Q: The starting design is a 73-residue minibinder: SLTYEEIIQLGIDAAALMTDEQWDKAMARSDRVIEEMAARYGFGGVSGDERPAAFGQTIYDVYLEELEKERRQ

Its target is the methylated-DNA--protein-cysteine methyltransferase from Armatimonas: MIYAETFETRFGVMTVAVDDDGAVVSLDFSESAPEGSTLDPLKTRQAKRQIQEFCDGERTVFELPLAPEGTEFQKLVWAEVAKIPYGQTRTYGQIAAAVGNKDAARAVGAASGANPIPLIVPCHRVIAADGGLGGFAYGTGVKSRLLAFESEQPSLF

Predicted structure:
């Protein structure tokens, strides 16, 4: 069973979805919940709290189990993206090298765009080698806002 | 017809074969596609897979268009 909850943040309305074990399966910057999902605030409470804390500048690291669906390659990419620290970035080429295929930077870009759990798997922190944003499946405007937010919010200091 | 997962994979496969110029064209078009989806259905008002599938489809479409240009040269 998938449980989803919609709530407001400074970045707009978000919907988080979790499985029976409370593992996050998706996050969307919308009111759109996964088909067949149901509302149970007890299931989504921990994920919602951490997302709100992040958006309020009170958290820089998520401590949530994740269960994204995807291919083996996509999951390797998302696992490396998840390691990018708050306020830092990596290039698509750096991620490609980390997953063992240094020539796959653009495939990494496409796989990063298929990330079902943005923010928590921080695909907004992956940028082009020239410092440009590249693409973002939720729009480069959102990516720019998130990067600016992280550079302006030294939550530990 | 192709599933959203198959479309996403087509985009990944195409991206691996693109030049930097072709990739830049795909990203510019993708930004417009995503903006149009947001305007039409509200920001993120489509299913969780539909947006990444649109992203992947855009990459694949640009790749095919660039191959056709090369064939005609």
């Amino acid at each position: 069973m998938i449980y989803a909850e919609t709530f407001e943040t400074r970045f707009g309305v978000m919907t988080v979805a979790v499985d029976d074990d409370g593992a996050v399966v998706s996050l969307d910057f919308s009111e759109s919940a996964p088909e067949g999902s149901t509302l149970d605030p007890l299931k989504t409470r921990q994920a919602k709290r951490q997302i709100q804390e992040f958006c309020d500048g009170e958290r820089t690291v998520f401590e949530l189990p994740l269960a994204p669906e995807g291919t083996e390659f996509q999951k390797l990419v998302w696992a490396e993206v998840a390691k990018i620290p708050y306020g830092q970035t990596r290039t698509y080429g750096q991620i490609a090298a980390a997953v063992g295929n240094k020539d796959a930077a653009r495939a990494v870009g496409a796989a990063s765009g298929a990330n079902p759990i943005p923010l928590i798997v921080p695909c907004h922190r992956v940028i082009a080698a020239d410092g440009g944003l590249g693409g973002f499946a939720y729009g480069t405007g959102v990516k720019s806002r998130l990067l600016a937010f992280e550079s302006e919010q030294p939550s530990l200091f | 017809s192709l599933t959203y997962e198959e479309i996403i994979q087509l985009g990944i496969d195409a991206a691996a074969l693109m030049t930097d110029e072709q990739w830049d064209k795909a990203m510019a078009r993708s930004d417009r596609v995503i903006e149009e989806m947001a305007a039409r259905y509200g920001f993120g008002g489509v299913s969780g897979d539909e947006r990444p599938a649109a992203f992947g489809q855009t990459i694949y479409d640009v790749y095919l268009e660039e191959l056709e240009k090369e064939r005609r040269q």

How does the binder sit on it?

A: It has three helices but no reliable placement on the target. Every structure and binding outcome here is a prediction drawn from a modelled interface, not a measurement.

Q: The first round changes binder Met18 to Arg and Gly45 to Asn, both in loops and without defined contacts. What happens?

A: The variant ranks worse than the start, which remains the parent sequence. Neither has a settled pose, so contacts cannot explain the difference.

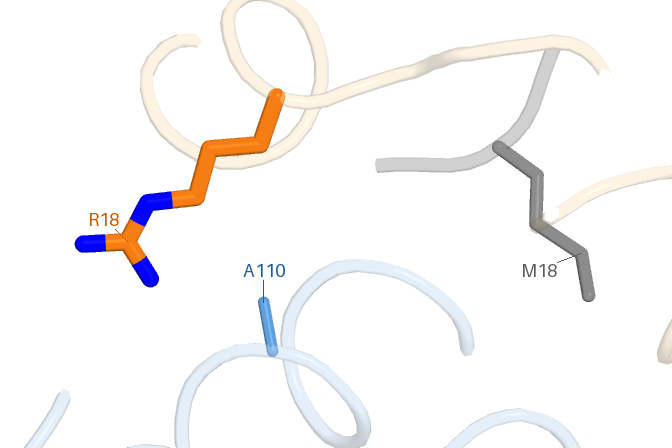
Binder Met18 to Arg near target Ala110, with the old binder laid onto the new pose, the old side chain gray, the new one orange and the target blue. Each close-up shows one of several predicted models, with close polar atoms joined by dashes; some don't hold up in repeat predictions, and the text doesn't count them.

Q: What about Asp20 to Tyr, in the binder's second helix?

A: Predicted binding is essentially unchanged. The placement stays uncertain with either the acid or the aromatic ring, and Asp20 is kept.

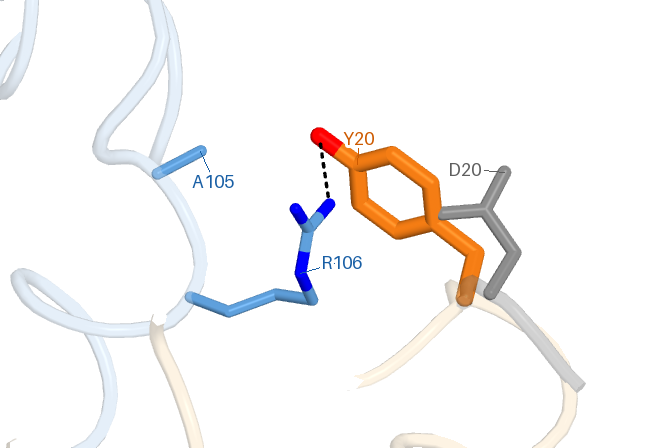
Binder Asp20 to Tyr, with target Ala105 and Arg106.

Q: And the same Asp20 to Ala?

A: That is a poorer predicted binder, so the parent sequence stands. There is still no dependable pose to suggest why.

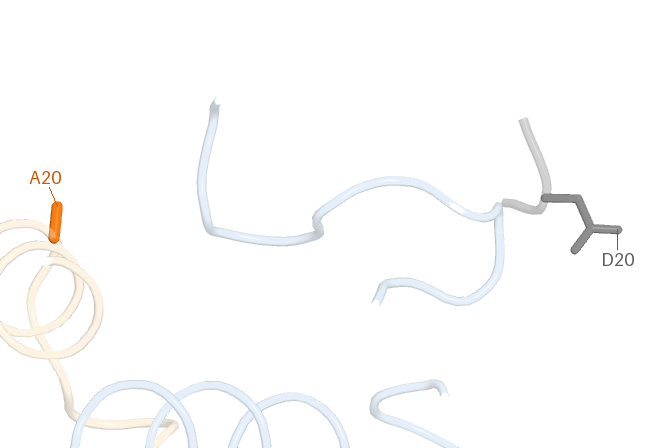
Binder Asp20 to Ala, with the old binder laid onto the new pose.

Q: Next come Gly11 to Ala, Ser30 to Tyr and Asp49 to Asn, one in each binder helix, none with a known partner. How do they fare?

A: Predicted binding is improved, and all three enter the parent sequence. A defined pose appears, with binder Tyr30 lying against Ala137 in a target loop and hydrogen-bonding to its backbone. Binder Ala11 grazes target Ala110, and binder Asn49 grazes target Glu69. Tyrosine's reach may anchor the binder, and alanine may steady its helix, but no change can be credited alone.

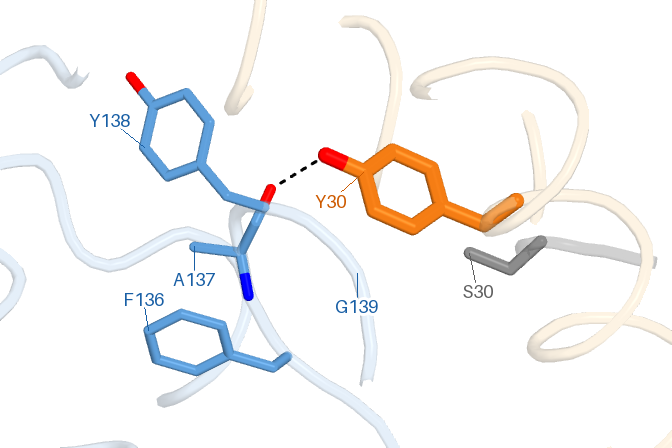
Binder Ser30 to Tyr, with target Phe136, Ala137, Tyr138 and Gly139.

Q: Binder Gln9, in the first helix, brushes target Thr71, and binder loop residue Ser47 rests on target Ser32. What of Gln9 to His with Ser47 to Asp?

A: The pair ranks worse and is dropped. The pose becomes uncertain. An aspartate near target Asp28 might be repelled, though the histidine could also be responsible.

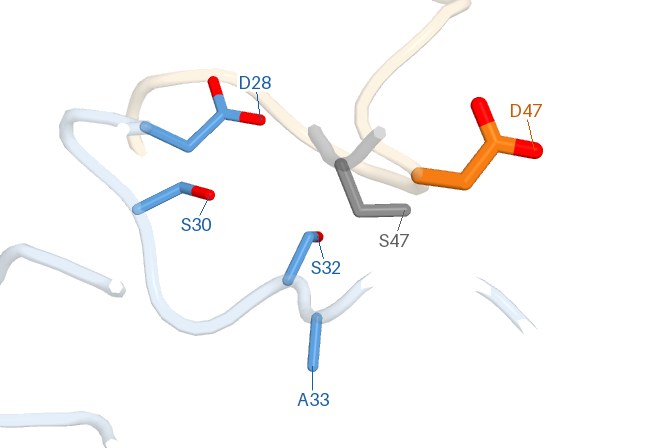
Binder Ser47 to Asp, with target Asp28, Ser30, Ser32 and Ala33.

Q: Binder Ala16 lightly touches target Arg106 and Ala107, binder Phe43 skims target Glu31, and Phe55 in the binder's third helix covers target Ala110, Gly113 and Ala114. What follows from Ala16 to Asp, Phe43 to Lys and Phe55 to Ser?

A: Predicted binding is reduced, and none is kept. No clear placement survives. Small residues on that target helix leave a flat surface suited to a ring, which serine probably cannot cover, but the two new charges may matter too.

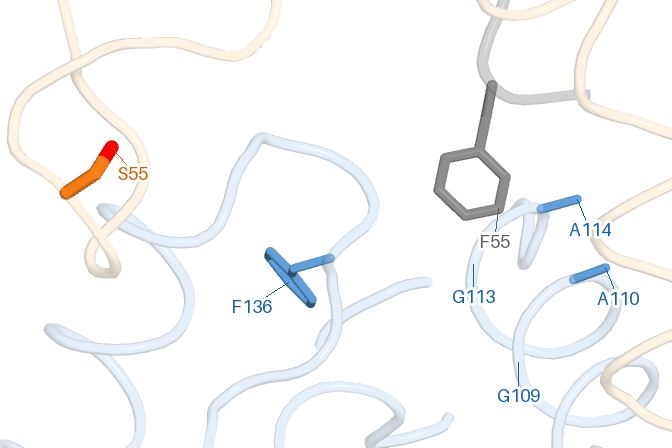
Binder Phe55 to Ser, laid onto the earlier pose, with target Gly109, Ala110, Gly113, Ala114 and Phe136.

Q: Met27, in the binder's second helix, lies over target loop residues Gly134 and Gly135. How does Met27 to Ser do?

A: It ranks far worse, so methionine stays. The binder loses its defined pose. Glycines leave their backbone exposed for a long, flexible nonpolar chain to lie on, and serine is probably too short.

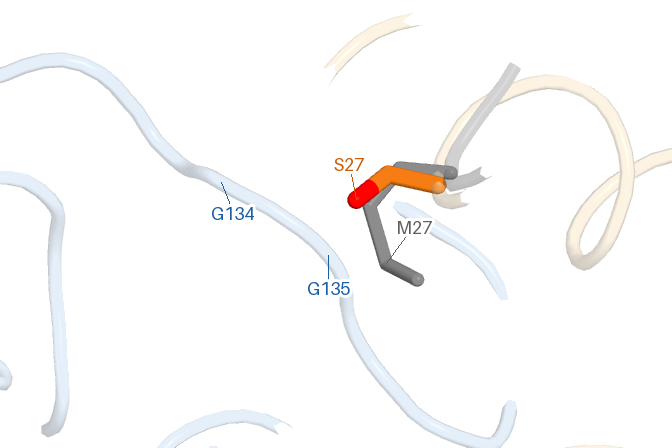
Binder Met27 to Ser, with target Gly134 and Gly135.

Q: On that same binder helix, Trp23 sits against target Arg106, Gly109 and Ala110, while Tyr30 bonds to target Ala137. What about Trp23 to His with Tyr30 to Val?

A: This variant is predicted to bind far more weakly and is discarded. Its placement is unresolved. Histidine offers less surface and valine lacks a hydroxyl for hydrogen bonding, so either loss, or both, could explain it.

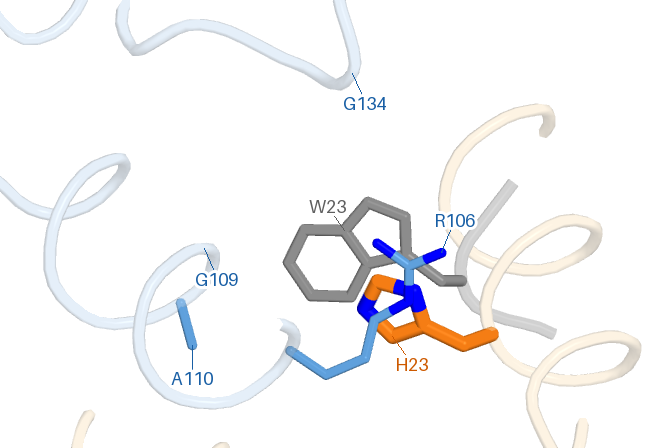
Binder Trp23 to His, laid onto the earlier pose, with target Arg106, Gly109, Ala110 and Gly134.

Q: Binder loop residue Phe43 makes only glancing contact with target Glu31. What does Phe43 to Pro do?

A: It is predicted to strengthen binding and is carried forward. Pro43 nestles against target Glu31, with a hydrogen bond between their backbones, and binder Ser47 gains contact with target Ala33. Proline restricts the backbone, which may hold this loop in a shape that fits the target's.

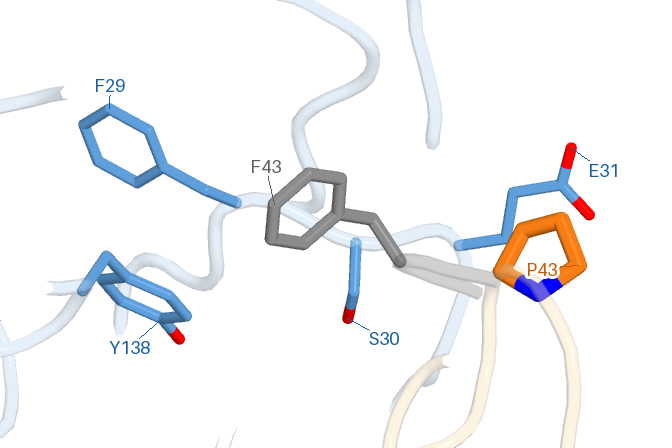
Binder Phe43 to Pro, with target Phe29, Ser30, Glu31 and Tyr138.

Q: Pro52, in the binder's third helix, rests on target Ala114 and Pro116. And Pro52 to Arg?

A: It ranks far better and becomes the parent sequence. Arginine keeps both contacts and adds a salt bridge to Asp28 on a target strand, the likely source of the gain.

Elsewhere, binder Asp31 gains hydrogen bonds to the side chain and backbone of target Thr140. Binder Ile12 leaves target Ala107 and replaces binder Ile8 against target Gln74, and binder Trp23 loses a hydrogen bond to the backbone of target Gly134.

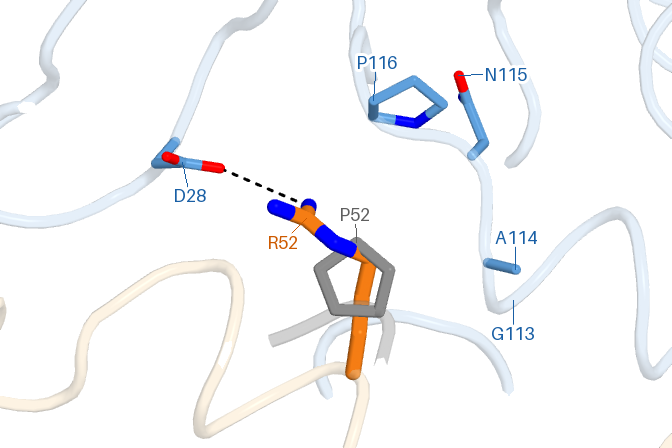
Binder Pro52 to Arg, with target Asp28 and Gly113 through Pro116.

Q: Ile7, in the binder's first helix, has no consistent target contact, and Ile34, in its second, just reaches target Gly139. What about Ile7 to Leu with Ile34 to Val?

A: The result is a better predicted binder, and both are kept. Val34 settles against target Tyr138 and Gly139, and binder Ile12 regains target Ala107. The smaller valine may fit this loop more closely, while leucine may favor the helix; their effects cannot be separated.

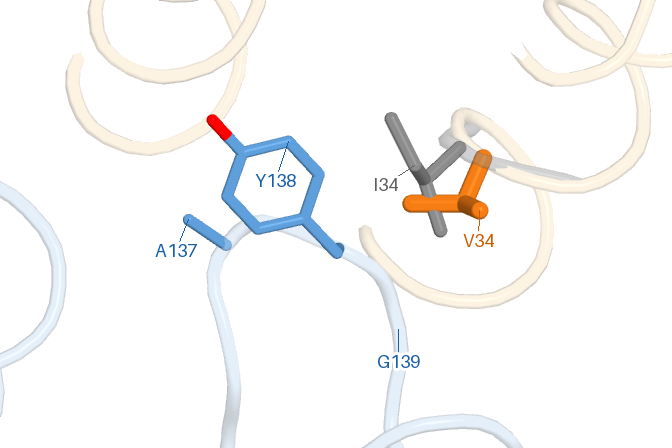
Binder Ile34 to Val, with target Ala137, Tyr138 and Gly139.

Q: Binder Met27 still covers target Gly134 and Gly135. How does Met27 to Ala compare?

A: It ranks worse than the parent sequence, which is retained. Alanine only brushes target Gly134. As with serine, the side chain seems too short to span the glycines.

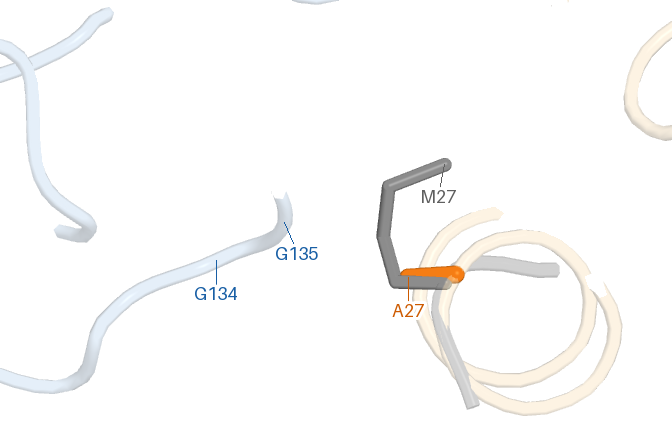
Binder Met27 to Ala, with target Gly134 and Gly135.

Q: Binder Arg52 pairs with target Asp28 and leans on target Ala114 and Pro116. What happens with Arg52 to Gln?

A: Predicted binding is reduced, so arginine stays. Glutamine keeps target Ala114 and hydrogen-bonds to the backbone of target Asn115, but the salt bridge is gone, which probably explains the drop. Binder Gly48 gains a backbone hydrogen bond to target Asp28, while binder Gly44 and Val46 lose theirs to target Ser30, and binder Arg51 leaves target Ala137.

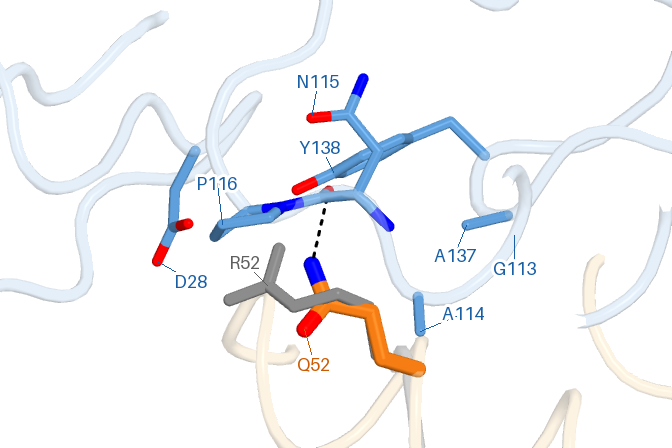
Binder Arg52 to Gln, with target residues including Asp28, Ala114, Asn115 and Pro116.

Q: Binder Ala11 grazes target Ala110, binder Asp20 forms a salt bridge with target Arg106, and binder Val34 meets target Tyr138 and Gly139. What of Ala11 to Gln, Asp20 to Ala and Val34 to Arg?

A: Together they are predicted to weaken binding greatly and are not kept. Gln11 and Arg34 touch the same partners as before, but Ala20 merely skims target Arg106. Binder Ile12 loses target Ala110 and Ala111, binder Ile8 shifts from target Ala114 to Thr71, and binder Arg52 gains a hydrogen bond to target Tyr138. The lost charge pair and disturbed first-helix packing are plausible causes, though no change is isolated.

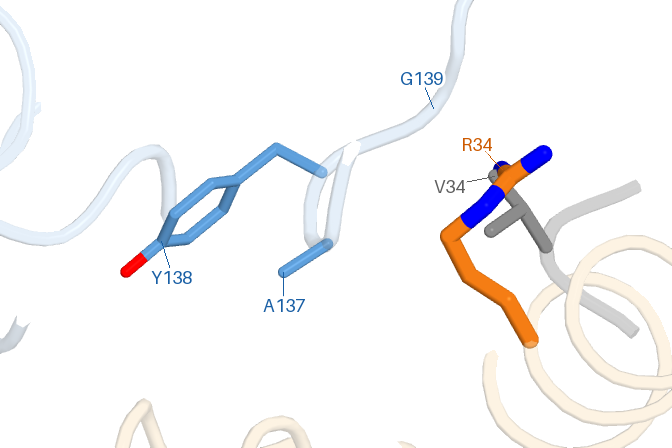
Binder Val34 to Arg, with target Ala137, Tyr138 and Gly139.

Q: Ala16, in the binder's first helix, lightly meets target Ala107, and binder Trp23 lies along target Arg106, Gly109 and Ala110. What about Ala16 to Leu with Trp23 to Asp?

A: That round gives a far poorer predicted binder, and the parent sequence stands. No reliable pose remains. A small acid probably cannot replace tryptophan's broad ring against the target helix, and leucine might also crowd the interface.

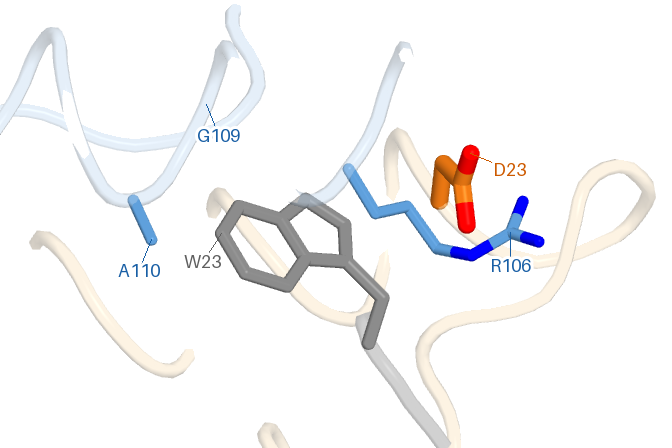
Binder Trp23 to Asp, laid onto the earlier pose, with target Arg106, Gly109 and Ala110.

Q: Back at binder Arg52, with its bridge to target Asp28, how does Arg52 to Phe fare?

A: It ranks far worse and is set aside. The ring spreads over target Ala114, Asn115, Pro116, Ala137 and Tyr138 but cannot form a salt bridge. Binder Gly48 again bonds to target Asp28, while binder Ile8, Ile12 and Asp31 lose contact with target Ala114, Gln74 and the Thr140 backbone, respectively. Taken with glutamine, this suggests that charge matters more here than extra packing.

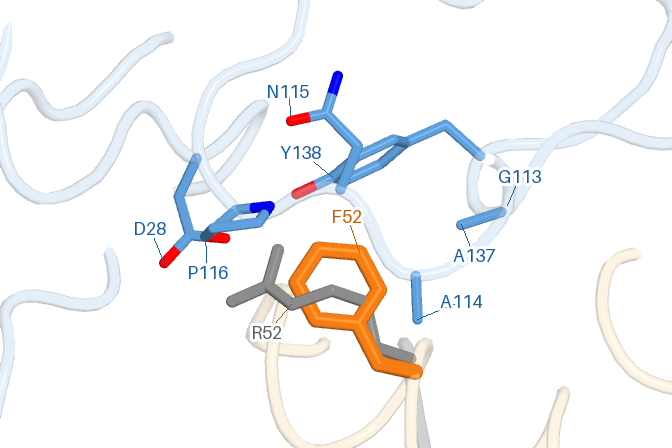
Binder Arg52 to Phe, with target Asp28, Gly113 through Pro116, Ala137 and Tyr138.

Q: Binder Met27 covers the target's glycine pair, binder Tyr30 bonds to target Ala137, and Arg51 in the binder's third helix rests on target Ala137 and Tyr138. What follows from Met27 to Ser, Tyr30 to Met and Arg51 to Asp?

A: Predicted binding is sharply reduced, and none is kept. The placement becomes uncertain, perhaps because all three residues hold the same target loop. Met27 to Ser is very damaging alone in an earlier round, so the other two cannot be judged separately.

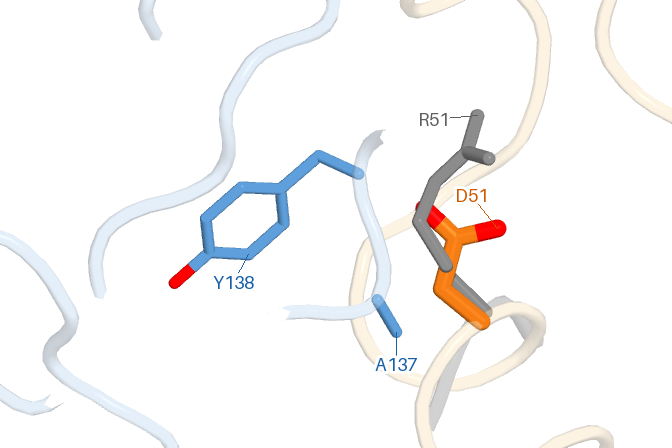
Binder Arg51 to Asp, with target Ala137 and Tyr138.

Q: Which design ranks best overall?

A: The one from round eleven: SLTYEELIQLAIDAAALMTDEQWDKAMARYDRVVEEMAARYGPGGVSGNERRAAFGQTIYDVYLEELEKERRQ

It carries Ile7 to Leu, Gly11 to Ala, Ser30 to Tyr, Ile34 to Val, Phe43 to Pro, Asp49 to Asn and Pro52 to Arg. It is predicted to bind far more tightly than the start, with a confidently modelled interface.

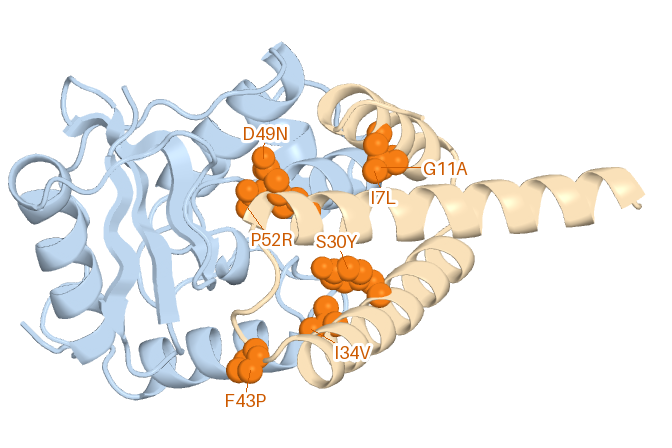
The final complex, with the target pale blue, the binder pale orange and side chains that differ from the start as orange spheres.

Q: What does this target want from a binder?

A: The predictions favor large nonpolar side chains over the target's alanines and glycines. Binder Ile8, Ile12, Trp23, Phe55 and Ile59 cover the target's helical stretch from Arg106 to Ala114. Along the target loop from Gly134 to Gly139, they favor the binder's long Met27, hydrogen-bonding Tyr30 and compact Val34, with Arg51 packed alongside.

Around that core, they favor matched polar partners: binder Arg52 with target Asp28, binder Asp20 with target Arg106, and binder Asp31 with target Thr140. Proline suits binder position 43, in a loop whose Gly44 and Val46 backbones bond to target Ser30.

Single changes argue most clearly against shortening binder Met27 or removing the positive charge at position 52. With less certainty, combined changes argue against shrinking the binder's aromatics at 23, 30 and 55, or placing acids at 23, 47 and 51.